# Substitutions in a nanobody against a HEPN domain protein

The target was a HEPN domain-containing protein from Bacillota, and the sequence used may be a single domain of it. The site was largely helical, with exposed hydrophobic side chains bordered by charged ones. All structures and binding effects described here are computed estimates, and only experiments could confirm them.

Target sequence: MEEKQGMVETEKQVDALLAEADRFLTTAEQTQDPTGVYENCRAAVGNLLLAYLLARGEVESPSADCTIKQLWAICIARDSEVLLLAENIGLFLDEAGSVATAEEAETILDAANEIWDFIFDSFPE

Starting nanobody (VHH): QVQLVESGGGLVQAGGSLRLSCAASGSISSISFTGWYRQAPGKQRDFLAVIFDDGSLLYADSVKGRFTISRDNAKNTAYLQMNSLKVEDTAVYYCAAYDFSRLSALYWGQGTQVTVSS

The two are predicted to dock like this:
Amino acid sequence: MEEKQGMVETEKQVDALLAEADRFLTTAEQTQDPTGVYENCRAAVGNLLLAYLLARGEVESPSADCTIKQLWAICIARDSEVLLLAENIGLFLDEAGSVATAEEAETILDAANEIWDFIFDSFPE
Amino acid sequence: QVQLVESGGGLVQAGGSLRLSCAASGSISSISFTGWYRQAPGKQRDFLAVIFDDGSLLYADSVKGRFTISRDNAKNTAYLQMNSLKVEDTAVYYCAAYDFSRLSALYWGQGTQVTVSS
Repeated sequence: MEEKQGMVETEKQVDALLAEADRFLTTAEQTQDPTGVYENCRAAVGNLLLAYLLARGEVESPSADCTIKQLWAICIARDSEVLLLAENIGLFLDEAGSVATAEEAETILDAANEIWDFIFDSFPE
Repeated sequence: QVQLVESGGGLVQAGGSLRLSCAASGSISSISFTGWYRQAPGKQRDFLAVIFDDGSLLYADSVKGRFTISRDNAKNTAYLQMNSLKVEDTAVYYCAAYDFSRLSALYWGQGTQVTVSS
């Protein structure tokens, strides 16, 4: 009973994080400003990593305070497949990073979409 | 390249303490975090603790209050102080270092065995 209720609550939290990540990526695809593309993609990636860890019981609650760097340090422990994302994730780990050109923004958006595809496909249906 | 060597493992009774060391050498100037992980037989590798280049820390809930990560930058060495050890802490302990500037530069040590007896 309590365990089943906890699983339903976690599933709702994961679904909310995925929906929010989808909205950020949609906004990034429609944004002309390279800084705006980066900011929206970074927010999406943060939500995706958090959803991934929450679904696996690696974190207790969805916290917007966790950085991508912190979430990634947890991710690399368990799942060897997640290391396939290392190059893409690396684009979002430098807090001082910036994106100034449309070409850089396109690279960022492509990386975020690849992270989305991997993470979304990792959830059972 | 980066080389990591763990030491300090061994046999200890439940309730005891151990201090693990992870000495780093090689091209270490761009290492962004150093962390401790463990793998028990038949289980997946678990996250325990990490120290970032800005000095911030992160712990797994299962070890908060019992384990402490620290770093001596002069010796390029990270430490894991483990107190109040339990039989369930028995595992091979690994340190890892991640270089954000190279995107795919994840380095692992060879591991050190920790065995906690009742």

Residues are numbered sequentially along each chain, without an antibody numbering scheme. In the starting model, the binder's CDR1, CDR2 and framework covered the target helix running through Lys69, Ala73 and Ala77, while CDR3 reached Leu83, Glu87 and Leu93. Each variant was made from the parent sequence, meaning the best design up to that point, and compared with it. All substitutions were in the binder.

## F52N

F52N was predicted to be severely damaging. Phe52 in CDR2 had packed against target Lys69, Gln70 and Ala73, whereas the asparagine variant could not be placed with confidence. A small polar amide probably could not replace the broad ring covering those side chains.

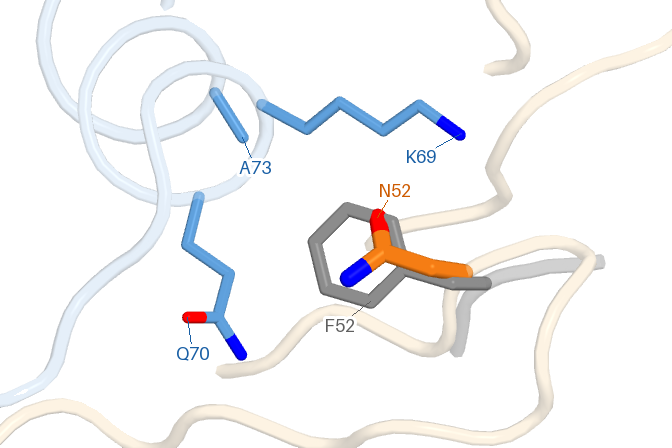
F52N beside target Lys69, Gln70 and Ala73, with the old side chain gray, the new one orange and target residues blue. Throughout, dashed lines are the polar contacts of just the one model drawn; the discussion ignores those that don't recur across predictions.

## F33W/L58E/F100S

With F33W/L58E/F100S, the modelled interaction became far weaker. In the parent sequence, Phe33 (CDR1) met target Ala73 and Ile76, Leu58 (CDR2) met Gln70 and Ile74, and Phe100 (CDR3) met Leu93. No reliable pose remained, and the effects of a larger ring, a new charge and a lost ring could not be separated.

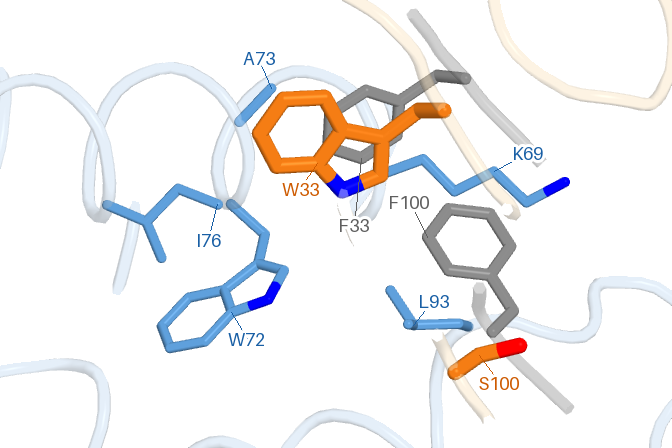
F33W and F100S with target Lys69, Trp72, Ala73, Ile76 and Leu93.

## F52Q/L58T/S104M

F52Q/L58T/S104M was expected to reduce affinity sharply. It put polar side chains at two CDR2 packing positions and enlarged Ser104, a CDR3 residue that only grazed target Ala86. The binding mode became uncertain. Losing Phe52 was a plausible cause, given F52N, although the other substitutions may have contributed.

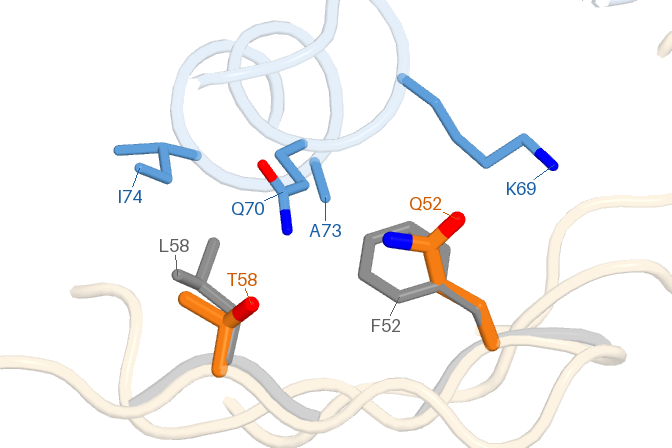
F52Q and L58T, overlaid on the parent's pose, near target Lys69, Gln70, Ala73 and Ile74.

## F100L

F100L was predicted to be neutral, and the parent sequence was retained. Leucine rested against target Leu93 as phenylalanine had, suggesting that this hydrophobic contact did not require a ring.

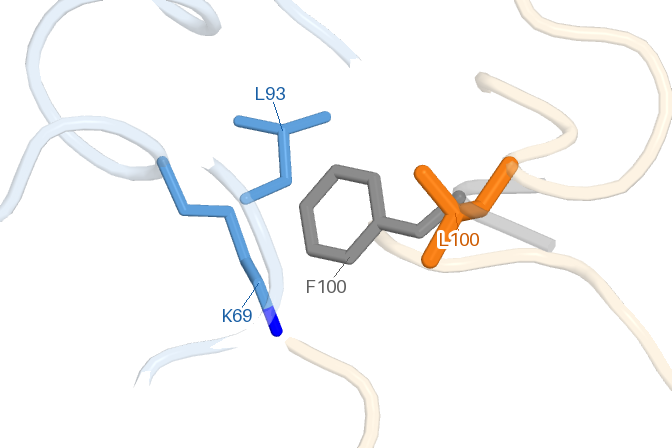
F100L near target Lys69 and Leu93.

## L58I

L58I was predicted to be tolerated, with no gain to carry forward. Isoleucine preserved leucine's contacts with target Gln70 and Ile74, so this spot apparently accepted either branching pattern.

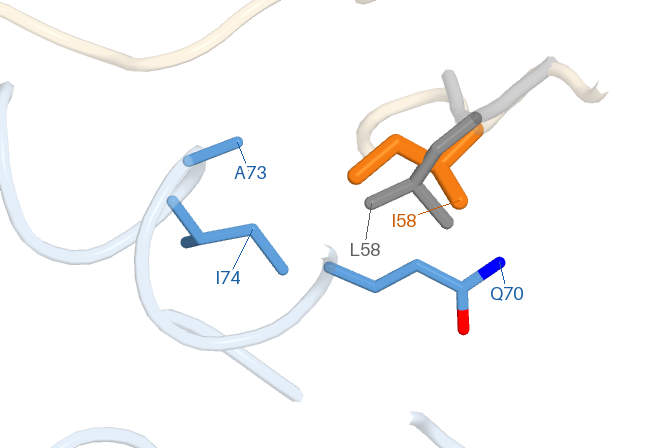
L58I with target Gln70, Ala73 and Ile74.

## L103G

L103G made the modelled interaction stronger and became the parent sequence. Leu103 in CDR3 had leaned on target Glu87, which glycine only brushed. Less contact does not itself explain a gain, but a hydrophobic group is a poor partner for a carboxylate, and glycine may also have let the loop settle more comfortably.

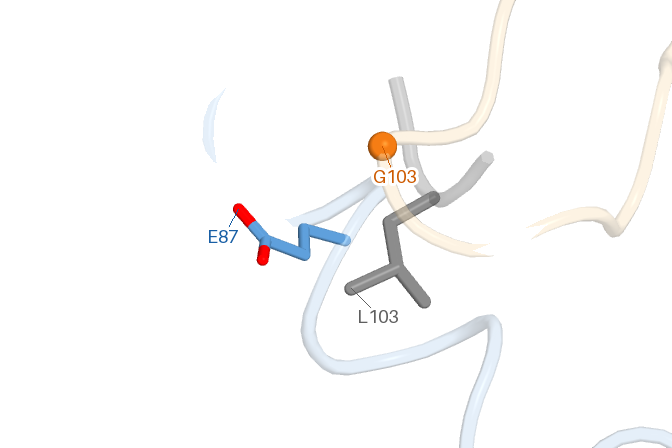
L103G beside target Glu87, with the previous binder overlaid on the new pose.

## F33Y

F33Y was predicted to be highly deleterious. In the current parent, Phe33 nestled against target Trp72, Ala73 and Ile76, and adding one hydroxyl left no dependable pose. This nonpolar patch may have offered the hydroxyl neither room nor a hydrogen-bond partner.

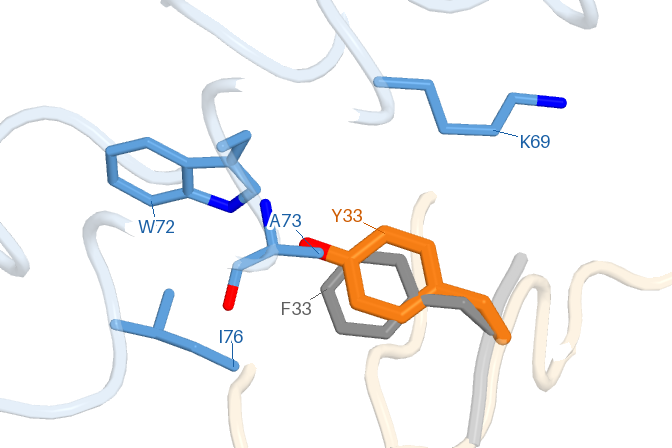
F33Y, overlaid on the parent's pose, among target Lys69, Trp72, Ala73 and Ile76.

## F33W/F52N/G103N

A large loss of affinity was expected for F33W/F52N/G103N. It replaced both phenylalanines flanking target Ala73 and restored a side chain near Glu87, and no credible complex emerged. F52N had been very damaging alone, so little could be learned about the other two.

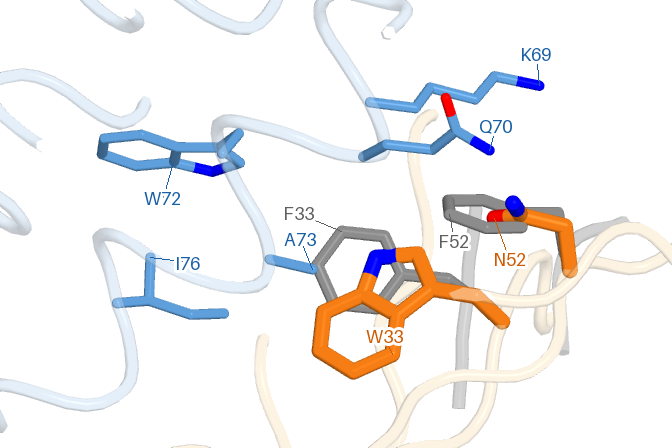
F33W and F52N with target Lys69, Gln70, Trp72, Ala73 and Ile76.

## L58Y/F100L/L106F

The modelled interaction weakened with L58Y/F100L/L106F. Tyr58 kept the contacts with target Gln70 and Ile74 and added Cys66, while Leu100 still met Leu93. In CDR3, Leu106 had spanned target Ile76 and Leu83, but Phe106 touched only Ile76.

Binder Tyr37 also lost its packing against Ile76, and Phe52 its contact with Ala73. Since F100L had been neutral earlier, one or both new rings may have disturbed the central fit.

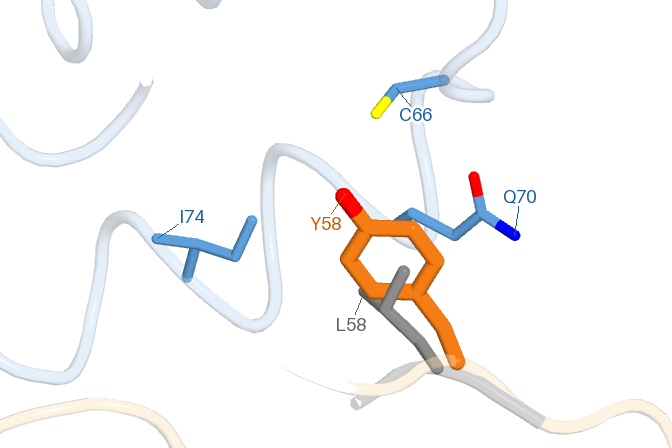
L58Y beside target Cys66, Gln70 and Ile74.

## F33V

F33V was predicted to be very damaging. Phenylalanine's packing against target Trp72, Ala73 and Ile76 gave way to an uncertain pose. Valine is hydrophobic but probably too short to fill the space. Taken with F33Y, this suggested a need for a closely matched nonpolar shape.

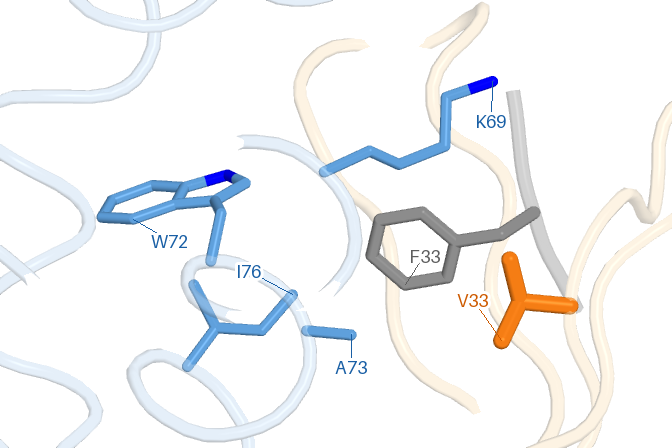
F33V near target Lys69, Trp72, Ala73 and Ile76.

## F100L with Gly103 present

Repeated on the current parent, F100L left the modelled interaction essentially unchanged and was not adopted. Both side chains again packed against target Leu93, so the tolerance held with glycine nearby in the loop.

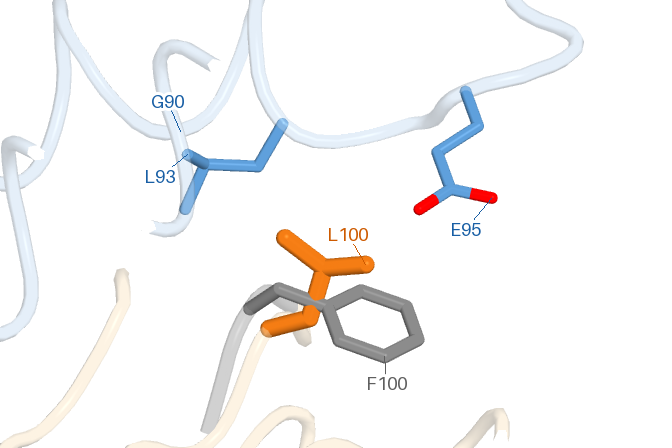
F100L with target Gly90, Leu93 and Glu95.

## F33M/Y98V/G103H

F33M/Y98V/G103H was predicted to be strongly deleterious. Besides replacing Phe33 and enlarging Gly103, it removed CDR3 Tyr98, which had packed against target Trp72 and Leu93 and hydrogen-bonded to the Ala86 backbone. Valine has neither that reach nor a hydroxyl. With three changes and no trustworthy pose, however, the loss could not be assigned to any one.

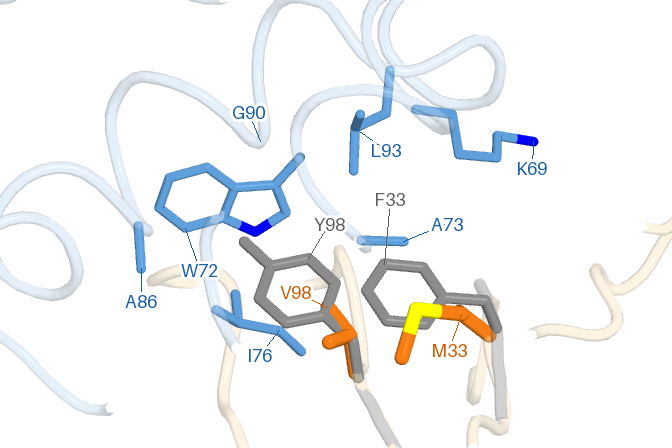
F33M and Y98V, overlaid on the parent's pose, with target residues including Trp72, Ala73, Ile76, Ala86 and Leu93.

## L106Y

L106Y was expected to reduce affinity. Leucine had contacted both target Ile76 and Leu83, whereas tyrosine retained only Leu83. As in the variant containing L106F, a large ring seemed a poor fit between these residues.

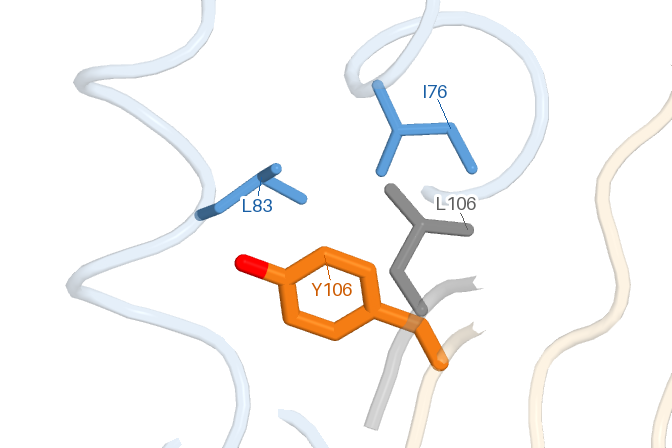
L106Y beside target Ile76 and Leu83.

## V50Y

V50Y made the modelled interaction much weaker. Val50 in CDR2 had sat against target Ala73, but tyrosine found no stable contact and the binder shifted. Framework Tyr37 lost its hydrogen bond to the Ala73 backbone and its packing against Ile76, and Gln44 parted from target Arg78. The ring was probably too large for a position so close to the helix.

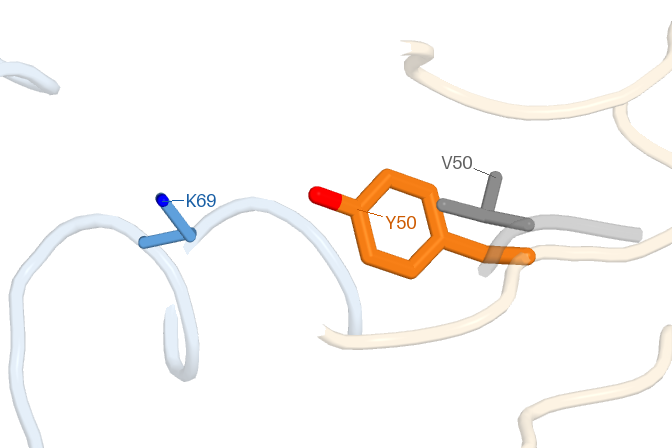
V50Y near target Lys69, with the previous binder overlaid on the new pose.

## S32L/L57T/S104G

S32L/L57T/S104G was predicted to be beneficial, and all three substitutions entered the parent sequence. Ser32 in CDR1 had made no lasting contact, whereas leucine packed against target Lys69 and Leu93. Lysine's hydrocarbon stem can serve as a hydrophobic surface despite its charged tip.

Position 57 in CDR2 stayed off the target, and Gly104 gave up serine's glancing contacts with Ala86, Glu87 and Gly90. Binder Gly103 gained a backbone-to-backbone hydrogen bond with target Glu87. Either the new packing or this bond could have helped, and the variant did not distinguish them.

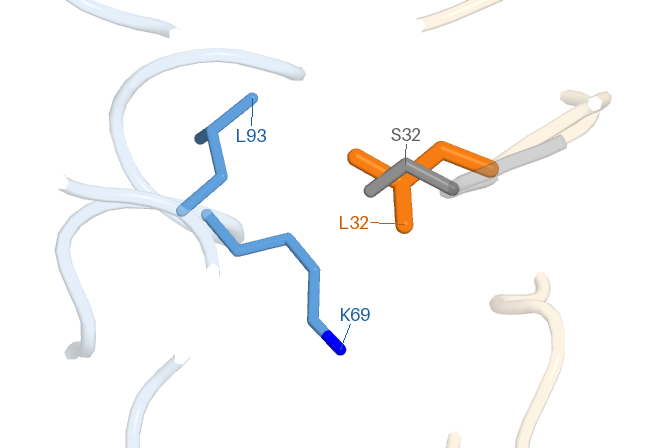
S32L with target Lys69 and Leu93.

## F52I/G103R/L106V

For F52I/G103R/L106V, the predicted effect was severely deleterious. Ile52 kept target Lys69 and Gln70 but lost Ala73, and Val106 kept Ile76 but lost Leu83. Arg103 merely skimmed Ala86, forfeiting the backbone bond and forming no salt bridge with Glu87.

Framework Asp46 also lost its salt bridge with target Arg78. New contacts from binder Leu58 to Cys66 and binder Asp61 to Glu60 evidently did not compensate. No single substitution could be blamed.

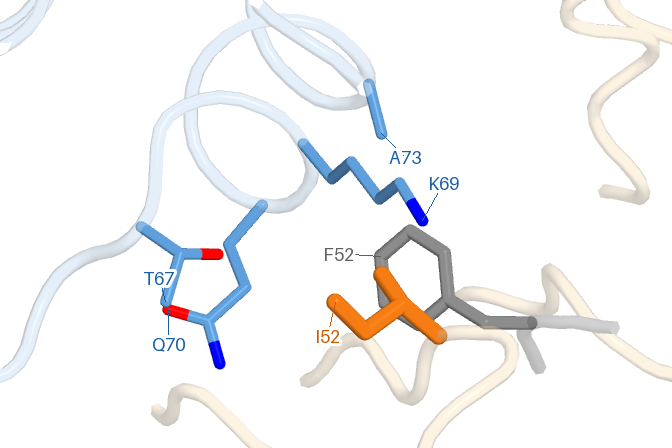
F52I near target Thr67, Lys69, Gln70 and Ala73.

## L106A

L106A was predicted to be advantageous and was carried forward. Alanine kept leucine's contact with target Leu83 and gave up Ile76. Framework Arg45 gained a hydrogen bond to the target's Ala77 backbone, and binder Asp61 no longer lay close to the like-charged target Glu60.

Tyrosine had also lost Ile76, with the opposite result, so that contact could not explain the outcomes. Less bulk may instead have let the framework seat better. Valine had appeared only alongside other changes and did not test this idea.

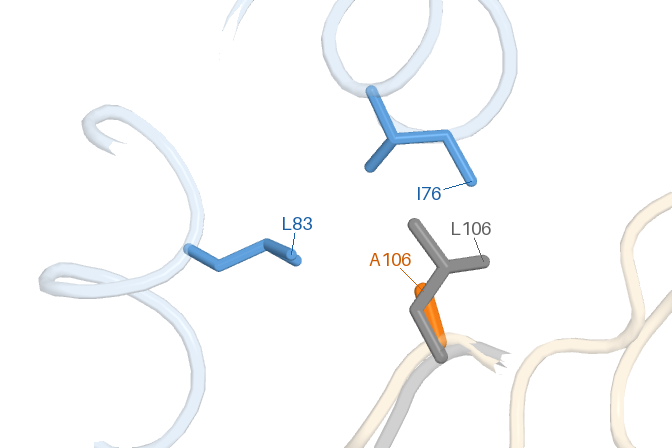
L106A beside target Ile76 and Leu83.

## L32A

L32A was expected to reduce affinity greatly, and leucine was retained. Alanine reached neither target Lys69 nor Leu93. Binder Phe100 picked up contact with Leu93, and binder Asp46 moved away from the like-charged target Glu58, but neither made up the loss. This single substitution supported a major role for Leu32 packing.

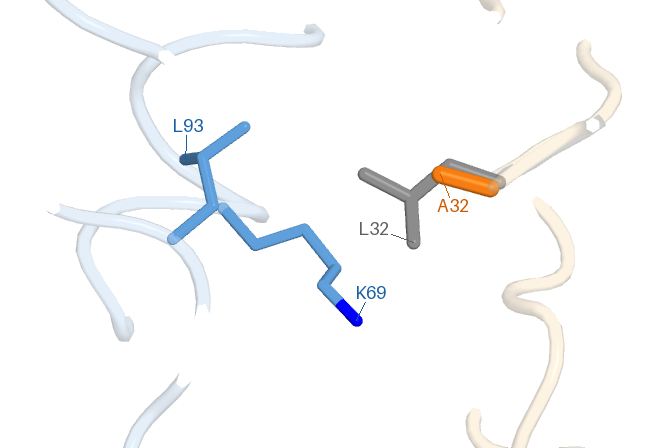
L32A with target Lys69 and Leu93.

## The final design and what the target favored

The best design combined S32L, L57T, L103G, S104G and L106A. Its modelled interaction was far stronger than that of the starting nanobody, and its interface was predicted with confidence.

Final sequence: QVQLVESGGGLVQAGGSLRLSCAASGSISSILFTGWYRQAPGKQRDFLAVIFDDGSTLYADSVKGRFTISRDNAKNTAYLQMNSLKVEDTAVYYCAAYDFSRGGAAYWGQGTQVTVSS

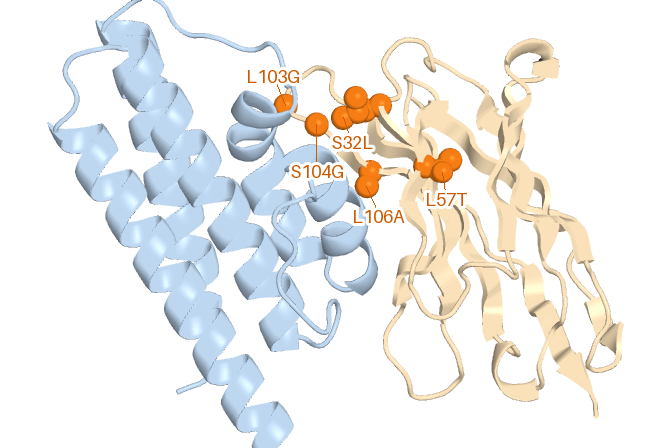
The final complex, with the target pale blue, the binder pale orange and side chains differing from the start as orange spheres.

The predictions favored a closely fitted hydrophobic surface: binder Phe33 against target Trp72, Ala73 and Ile76, Phe52 against Lys69, Gln70 and Ala73, compact Val50 over Ala73, and Leu32 spanning Lys69 and Leu93. Leucine or isoleucine served at position 58, and phenylalanine or leucine at 100. Elsewhere in CDR3, small residues were preferred, with glycine at 103 bonding through its backbone to Glu87 and alanine at 106 touching Leu83.

Further contacts in the final model were not tested individually. Binder Tyr98 hydrogen-bonded to target Trp72, Tyr37 and Arg45 bonded to the helix backbone, and Phe47 and Trp108 covered Ile74 and Ile76. Binder Asp53 and Asp46 formed salt bridges with target Lys69 and Arg78, respectively.

The predictions argued against replacing either central phenylalanine, even conservatively at position 33, shortening Leu32, or placing large rings at positions 50 and 106.